The target was a bacterial stress-response A/B barrel domain-containing protein. Its site ran along a helical stretch and into a strand, with a nearby loop at one edge, and mixed hydrophobic side chains with charged ones.

Target sequence: MDKPLLRHVVLLKFKDESSPEDIQKVEEAFIALKDKISLIKDFEWGTNNSPEGLNKGLTHCFFVTFESEKDRDDYLPHPAHKEFVDLLLPHLDDVTVVDYWAK

The binder was a 91-residue minibinder with this starting sequence: GFHKLSEEELENFKLLTPEDRREVEALYREFENNAKNLSERGIKNAEPKASKAEVMRRVMIAIKFVEAQFYQWVKQVIRRNKERREAAASQ

The predicted pose of the binder on its target:
């Protein structure tokens, strides 16, 4: 019996002036959310190495999986998520987000 | 931007109690204050070489994040109210 999976895919670019140390802190903080927020079913991330010239400058993908819209909707205002966003925003140059039910 | 209220959520919003409406107004004021602070700090701390357009683009992205948080908190208020109404209706 297949269990529905809701994907929350965050593609972002950090400011050119942000240091590698600050970027690493943001990366680690995003990764740590899985341990802080039990609503996250699965988490995966990586840097964008797409060769087609269609990446729009977005360098990082953070791929969060939930079991329901309610879990995602509770994740977004979660205090740990808010703390992460506060750490992210000073370094954020651009972002796009895609949410979808896995088919 | 980020997720806005659906038609169902807008209908349920009309049914909020005065207490719930006060909570939403407090959340909105917090959002306004955060957006003002992000704008002021984004302009003040801008790289000297950055164009005005680039500074404002980055500020708007940051504001969209806090706007999305505001809408998610409002949705939680709406959902909590709906659950209370449904529980009362089952008695």
């Amino acid at each position: 019996m297949d269990k529905p999976l809701l994907r929350h895919v965050v593609l972002l670019k950090f400011k050119d002036e942000s240091s590698p140390e600050d970027i690493q802190k943001v990366e680690e903080a995003f990764i740590a959310l899985k341990d802080k927020i039990s609503l996250i079913k699965d988490f995966e991330w990586g840097t964008n190495n797409s060769p087609e010239g269609l990446n729009k400058g977005l360098t990082h993908c953070f791929f969060v999986t939930f079991e329901s819209e309610k879990d995602r909707d509770d994740y977004l205002p979660h205090p740990a998520h808010k703390e992460f966003v506060d750490l992210l925003l000073p370094h954020l140059d651009d972002v796009t987000v895609v949410d979808y039910w896995a088919k | 931007g980020f997720h806005k209220l659906s038609e169902e959520e807008l209908e349920n919003f009309k049914l909020l109690t005065p207490e719930d409406r006060r909570e939403v107004e407090a959340l909105y004021r917090e959002f306004e204050n955060n957006a003002k602070n992000l704008s002021e700090r984004g302009i003040k701390n801008a790289e000297p070489k950055a164009s005005k357009a680039e500074v404002m683009r980055r500020v708007m992205i940051a504001i969209k994040f806090v706007e999305a948080q505001f809408y998610q908190w409002v949705k939680q208020v709406i959902r909590r109210n709906k659950e209370r109404r449904e529980a009362a209706a089952s008695q």

All structures and binding changes here were predicted by computation rather than observed. Each candidate made one or more swaps in the template, meaning the best binder up to that point.

## Candidate 1: R57->E

Binder R57, on helix 3, formed salt bridges with target D93 and D94 and hydrogen-bonded to the D93 backbone. The predicted effect of glutamate was unfavorable for binding. No reliable pose emerged, but an acid facing those aspartates would probably be repelled, and it could not donate the hydrogen bond.

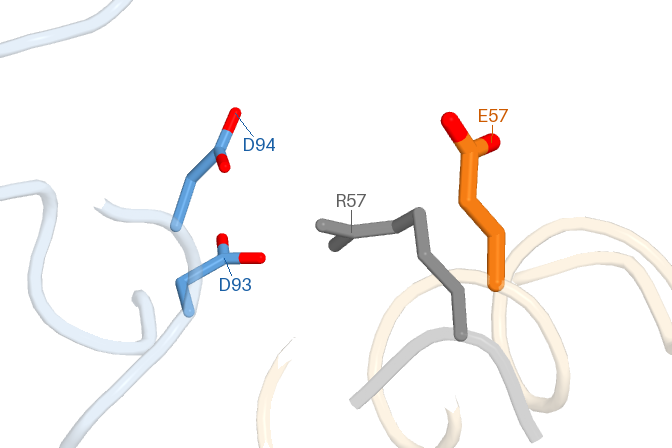
R57->E beside target D93 and D94, with the old side chain gray, the new one orange and target residues blue. Each close-up shows one of several predicted models, with close polar atoms joined by dashes; a bond that most other predictions lack is treated as absent in the text.

## Candidate 2: R58->D

Next along the helix, R58 paired with target E17 and D93 while lying against the positively charged K15. In the aspartate variant, predicted recognition of the target was far poorer than in the template. The binder could not be placed with confidence; repulsion from E17 and D93 was a likely cause.

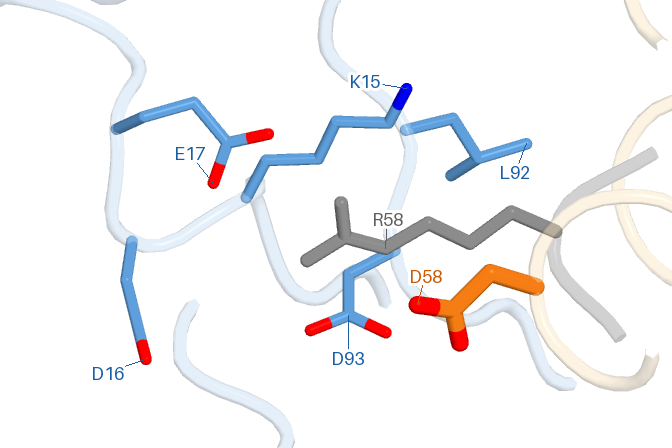
R58->D with target K15, E17 and D93.

## Candidate 3: R57->H

This swap put histidine in place of the arginine that engaged target D93 and D94. With it, the model gave looser binding. The geometry was uncertain, though a shorter, mostly neutral side chain would plausibly struggle to reach the backbone or attract the acids.

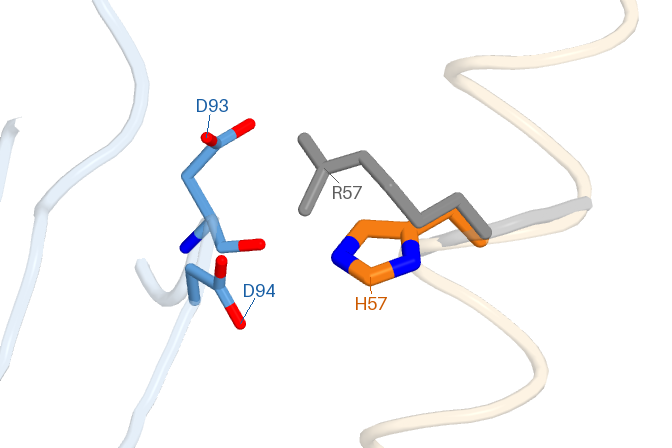
R57->H with target D93 and D94.

## Candidate 4: R58->H

Here histidine replaced the arginine bridging target E17 and D93. The computed effect was roughly neutral, and the template stayed. H58 rested against target K15 and D93 and hydrogen-bonded to D93, suggesting that the salt bridges at this position were dispensable.

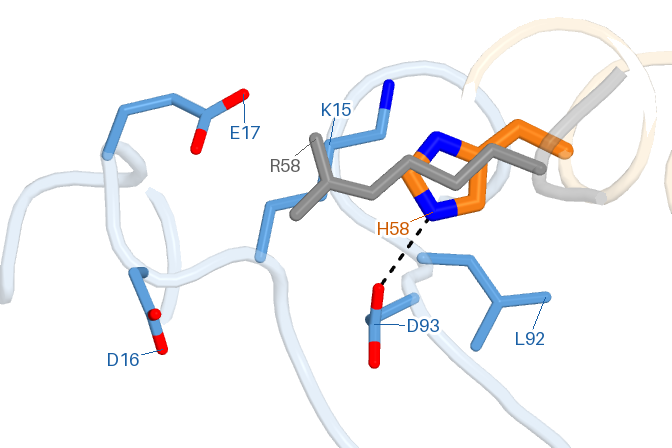
R58->H near target K15, E17 and D93.

## Candidate 5: I61->R, A62->S, F65->Y, W73->K

All four sat on helix 3. I61 contacted target L92 and D94, A62 met L89, F65 lay against V85, L89, L92 and V95, and W73 covered P77 and hydrogen-bonded to its backbone. In this variant, modelled recognition was far poorer than in the template. There was no dependable pose. Adding polarity opposite a hydrophobic patch probably hurt, but no single swap could be blamed.

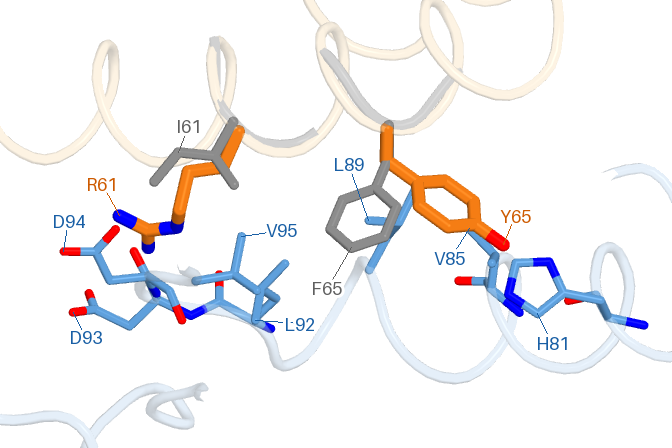
F65->Y and I61->R laid onto the template's pose, with target V85, L89, L92, D94 and V95.

## Candidate 6: R57->D, Q76->L

Binder R57 held target D93 and D94, while Q76, farther along helix 3, hydrogen-bonded to target D74 and touched P77. Introducing both swaps loosened predicted binding and left the pose unresolved. An acid at 57 fitted the earlier pattern, and leucine could not keep the bond to D74, so either might have contributed.

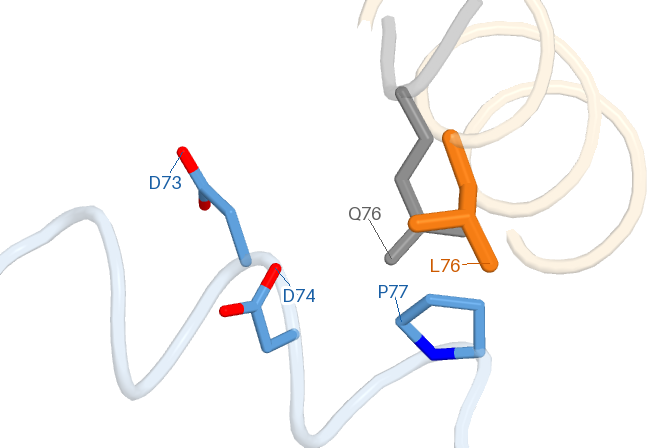
Q76->L with target D73, D74 and P77.

## Candidate 7: F2->H, F65->R, V66->E, Q72->E

F2, in a binder loop, had no lasting target contact. On helix 3, F65 covered the target's hydrophobic patch, V66 grazed L89, and Q72 leaned on L76 and P77. The predicted effect was strongly unfavorable. With no trustworthy pose, the cause remained a guess: all three helix swaps put charges opposite nonpolar surface, where shedding their water would be costly.

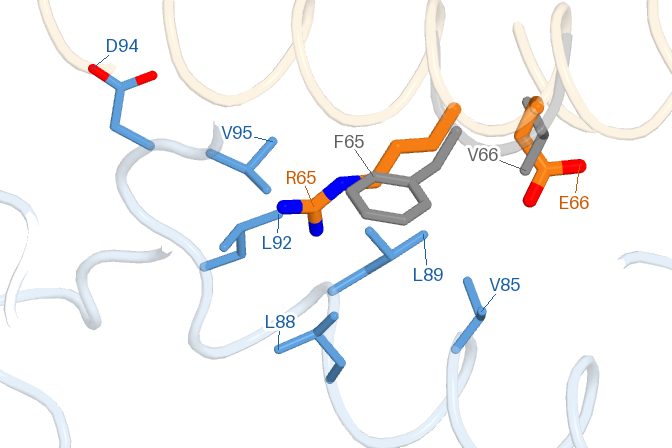
F65->R and V66->E laid onto the template's pose, with target V85, L88, L89, L92 and V95.

## Candidate 8: R58->W

A bulky aromatic replaced the arginine lying among target K15, E17 and D93. Predicted recognition was about equal to that of the template, which was retained. Much like histidine, W58 contacted K15 and D93 and hydrogen-bonded to D93, although binder R57 lost its salt bridge to target D94. Size seemed to matter little at 58.

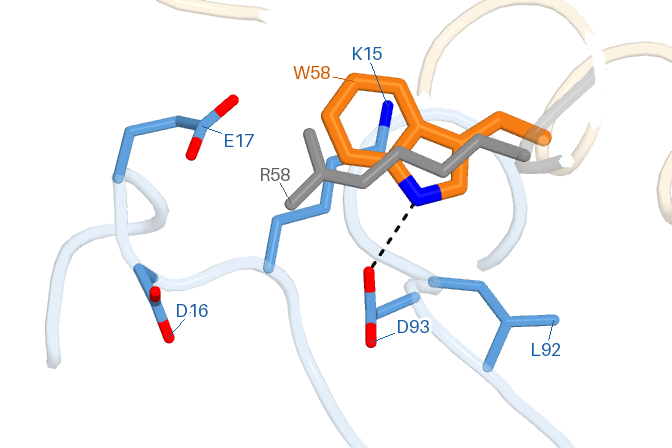
R58->W among target K15, E17 and D93.

## Candidate 9: Q72->G

This swap removed the helix 3 side chain that lay against target L76 and P77. The model gave much tighter binding, and the candidate became the template. G72 only brushed target D73 and P77, but binder K75 now packed against D73 and formed a salt bridge with it. Glycine usually costs helix stability, so the gain suggested that glutamine had crowded the interface and kept its neighbors from settling onto the target.

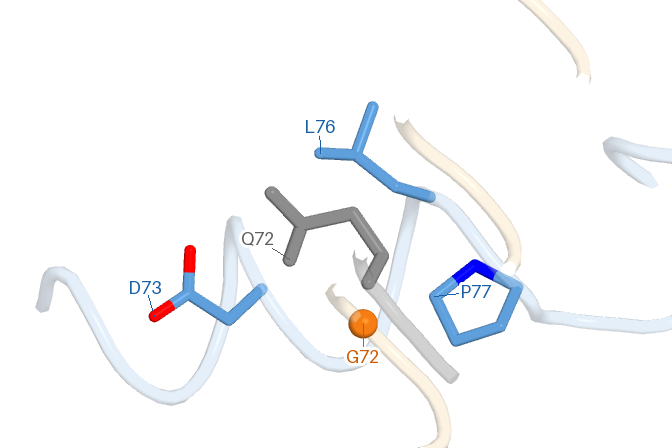
Q72->G opposite target D73, L76 and P77.

## Candidate 10: K75->M

K75, on helix 3, now met target D73 through both packing and charge. The predicted effect of methionine was favorable, and it was carried forward. M75 kept the packing without the salt bridge. Elsewhere, binder E47 gained a salt bridge to target K15, while binder R58 and R79 lost theirs to E17 and D74. These contacts did not clearly explain the gain, though methionine may have been cheaper to bury than lysine.

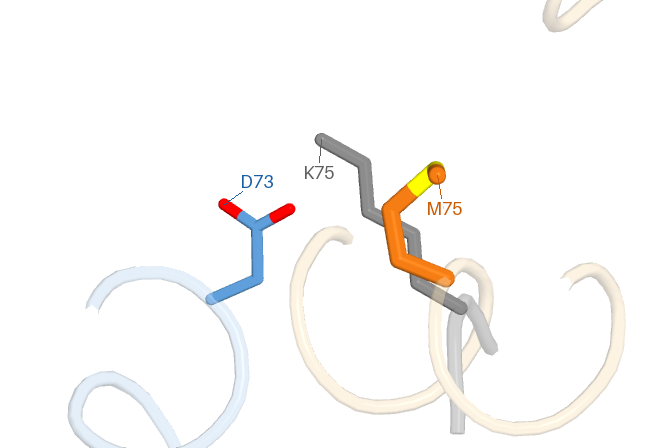
K75->M beside target D73.

## Candidate 11: E47->K, Q76->D

E47, in a binder loop, paired with target K15 and lay against E17, while Q76 hydrogen-bonded to target D74. In the double variant, computed recognition was far poorer than in the template. K47 kept contact with E17 but lost K15, and D76 set a negative charge beside D74. Binder Y71 and M75 also came off target D73. Repulsion at this acidic stretch was plausible, but the swaps were not tested separately.

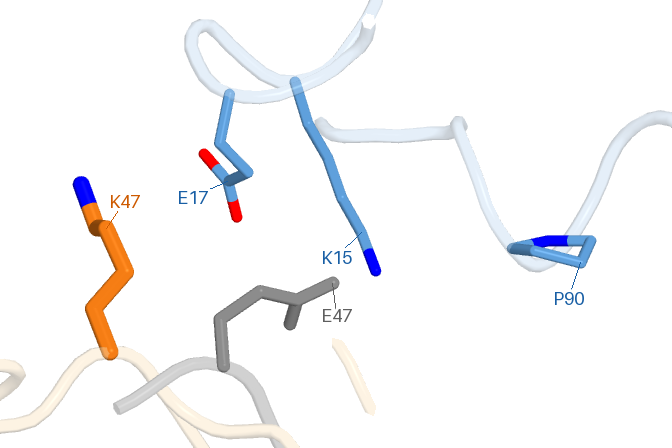
E47->K with target K15, E17 and P90.

## Candidate 12: L38->M, W73->A

L38, on helix 2, by now only skimmed target L89, and W73 rested on target P77. With both swaps in, predicted binding tightened, making this the new template. M38 packed against L89, whereas A73 made only light contact with P77. Methionine's flexible reach may have helped, as may reduced bulk near P77; their shares were unknown.

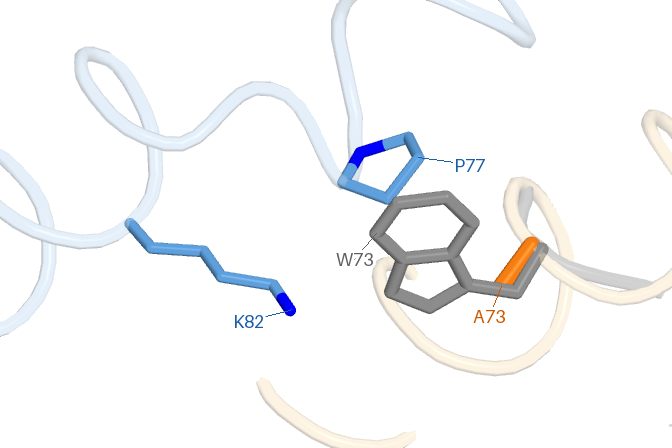
W73->A with target P77 and K82.

## Candidate 13: E47->S

The binder's loop glutamate had a salt bridge to target K15 but also sat against the acidic E17. The modelled effect of serine was about neutral, so the template was unchanged. S47 scarcely reached E17. Losing an attraction and a repulsion together may have evened out.

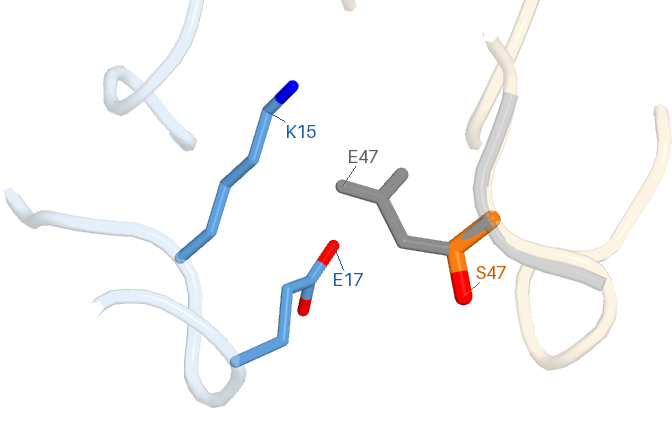
E47->S near target K15 and E17.

## Candidate 14: G42->L, E47->S, R58->L, V66->Y

G42 on helix 2 and V66 on helix 3 had no consistent target contacts in this template. E47 paired with target K15, and R58 touched K15 and paired with D93. In this variant, predicted recognition improved, and all four swaps were kept.

Y66 hydrogen-bonded to target D86 and lay against L89, and L58 contacted D93, while L42 and S47 made only glancing contacts. Binder M38 extended its packing to target D86 and P90, and binder E30 gained a salt bridge to K82. Tyrosine was an appealing explanation, with a ring for the leucine and a hydroxyl for the acid, but no candidate isolated it.

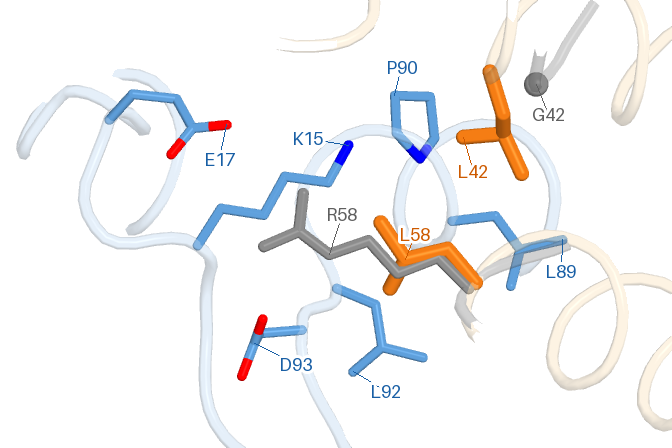
R58->L and G42->L with target K15, L89, P90 and D93.

## Candidate 15: R57->K

R57 still bridged target D93 and D94 and bonded to the D93 backbone. With lysine there, predicted binding held about steady, and the template kept arginine. K57 retained the backbone hydrogen bond without the salt bridges. Set beside the glutamate and histidine results, this suggested that a long, positive hydrogen-bond donor mattered more than exact ion pairing.

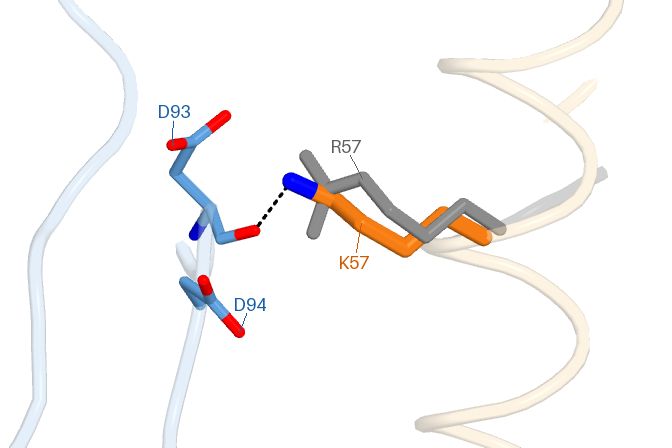
R57->K facing target D93 and D94.

## Candidate 16: L58->H, I61->T, Y66->I, R79->E

Along helix 3, L58 touched target D93, I61 lightly brushed L92 through V95, Y66 engaged D86 and L89, and R79 lay against K70 and paired with D73. The computed effect was strongly unfavorable. H58 hydrogen-bonded to D93, T61 stayed marginal, I66 lost the D86 bond and hardly reached L89, and E79 kept K70 but lost the salt bridge. Binder M38 also withdrew from target D86 and P90. Since histidine had been tolerated at 58 earlier, the other swaps were likelier causes.

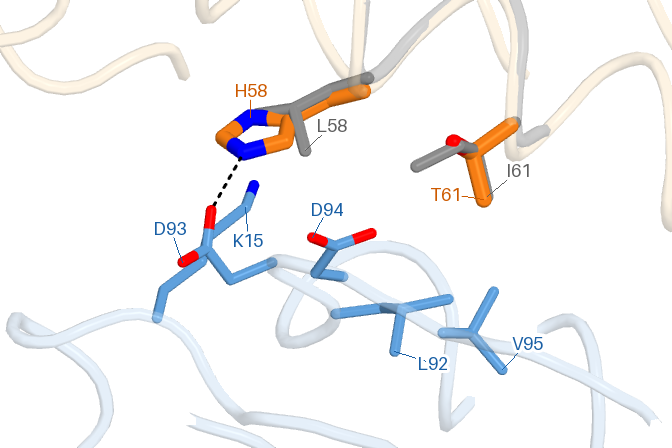
L58->H and I61->T with target K15 and L92 through V95.

## Candidate 17: L58->K

This swap returned a positive charge to the spot where leucine rested on target D93. Predicted recognition was about equal to that of the template, so leucine stayed. K58 contacted target K15 and D93 and formed a salt bridge with D93. The cost of desolvating it near K15 may have offset that attraction.

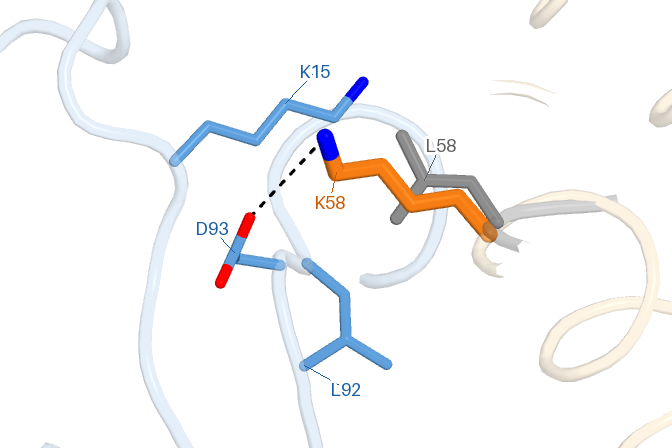
L58->K with target K15, L92 and D93.

## The best design and what the predictions favored

Candidate 14 was the best overall, with far better predicted binding than the start. It carried L38->M, G42->L, E47->S, R58->L, V66->Y, Q72->G, W73->A and K75->M.

Final sequence: GFHKLSEEELENFKLLTPEDRREVEALYREFENNAKNMSERLIKNASPKASKAEVMRLVMIAIKFYEAQFYGAVMQVIRRNKERREAAASQ

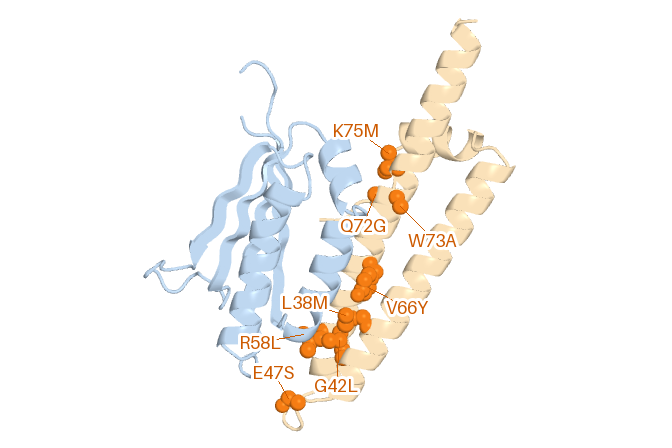
The final complex, with the target pale blue, the binder pale orange and side chains that differ from the start as orange spheres.

The predictions favored a hydrophobic center with matched polar contacts around it. In the confidently modelled final interface, binder F65 covered target V85, L88, L89, L92 and V95, while M38, A62 and Y66 gathered around L89, with Y66 also bonding to D86. Near target D73 and P77, the clearest preferences were glycine at binder position 72 and methionine at 75, and alanine suited 73 as part of a paired swap.

Toward the target's aspartates, the predictions favored arginine or lysine at binder position 57, reaching the D93 backbone, and the best design kept Q76 and R79 opposite D74 and D73. Position 58 accepted varied neutral or positive side chains. The things to avoid were acids at 57 and 58 and, on the weaker evidence of combined swaps, acids at 76 and 79 or charges facing the hydrophobic patch.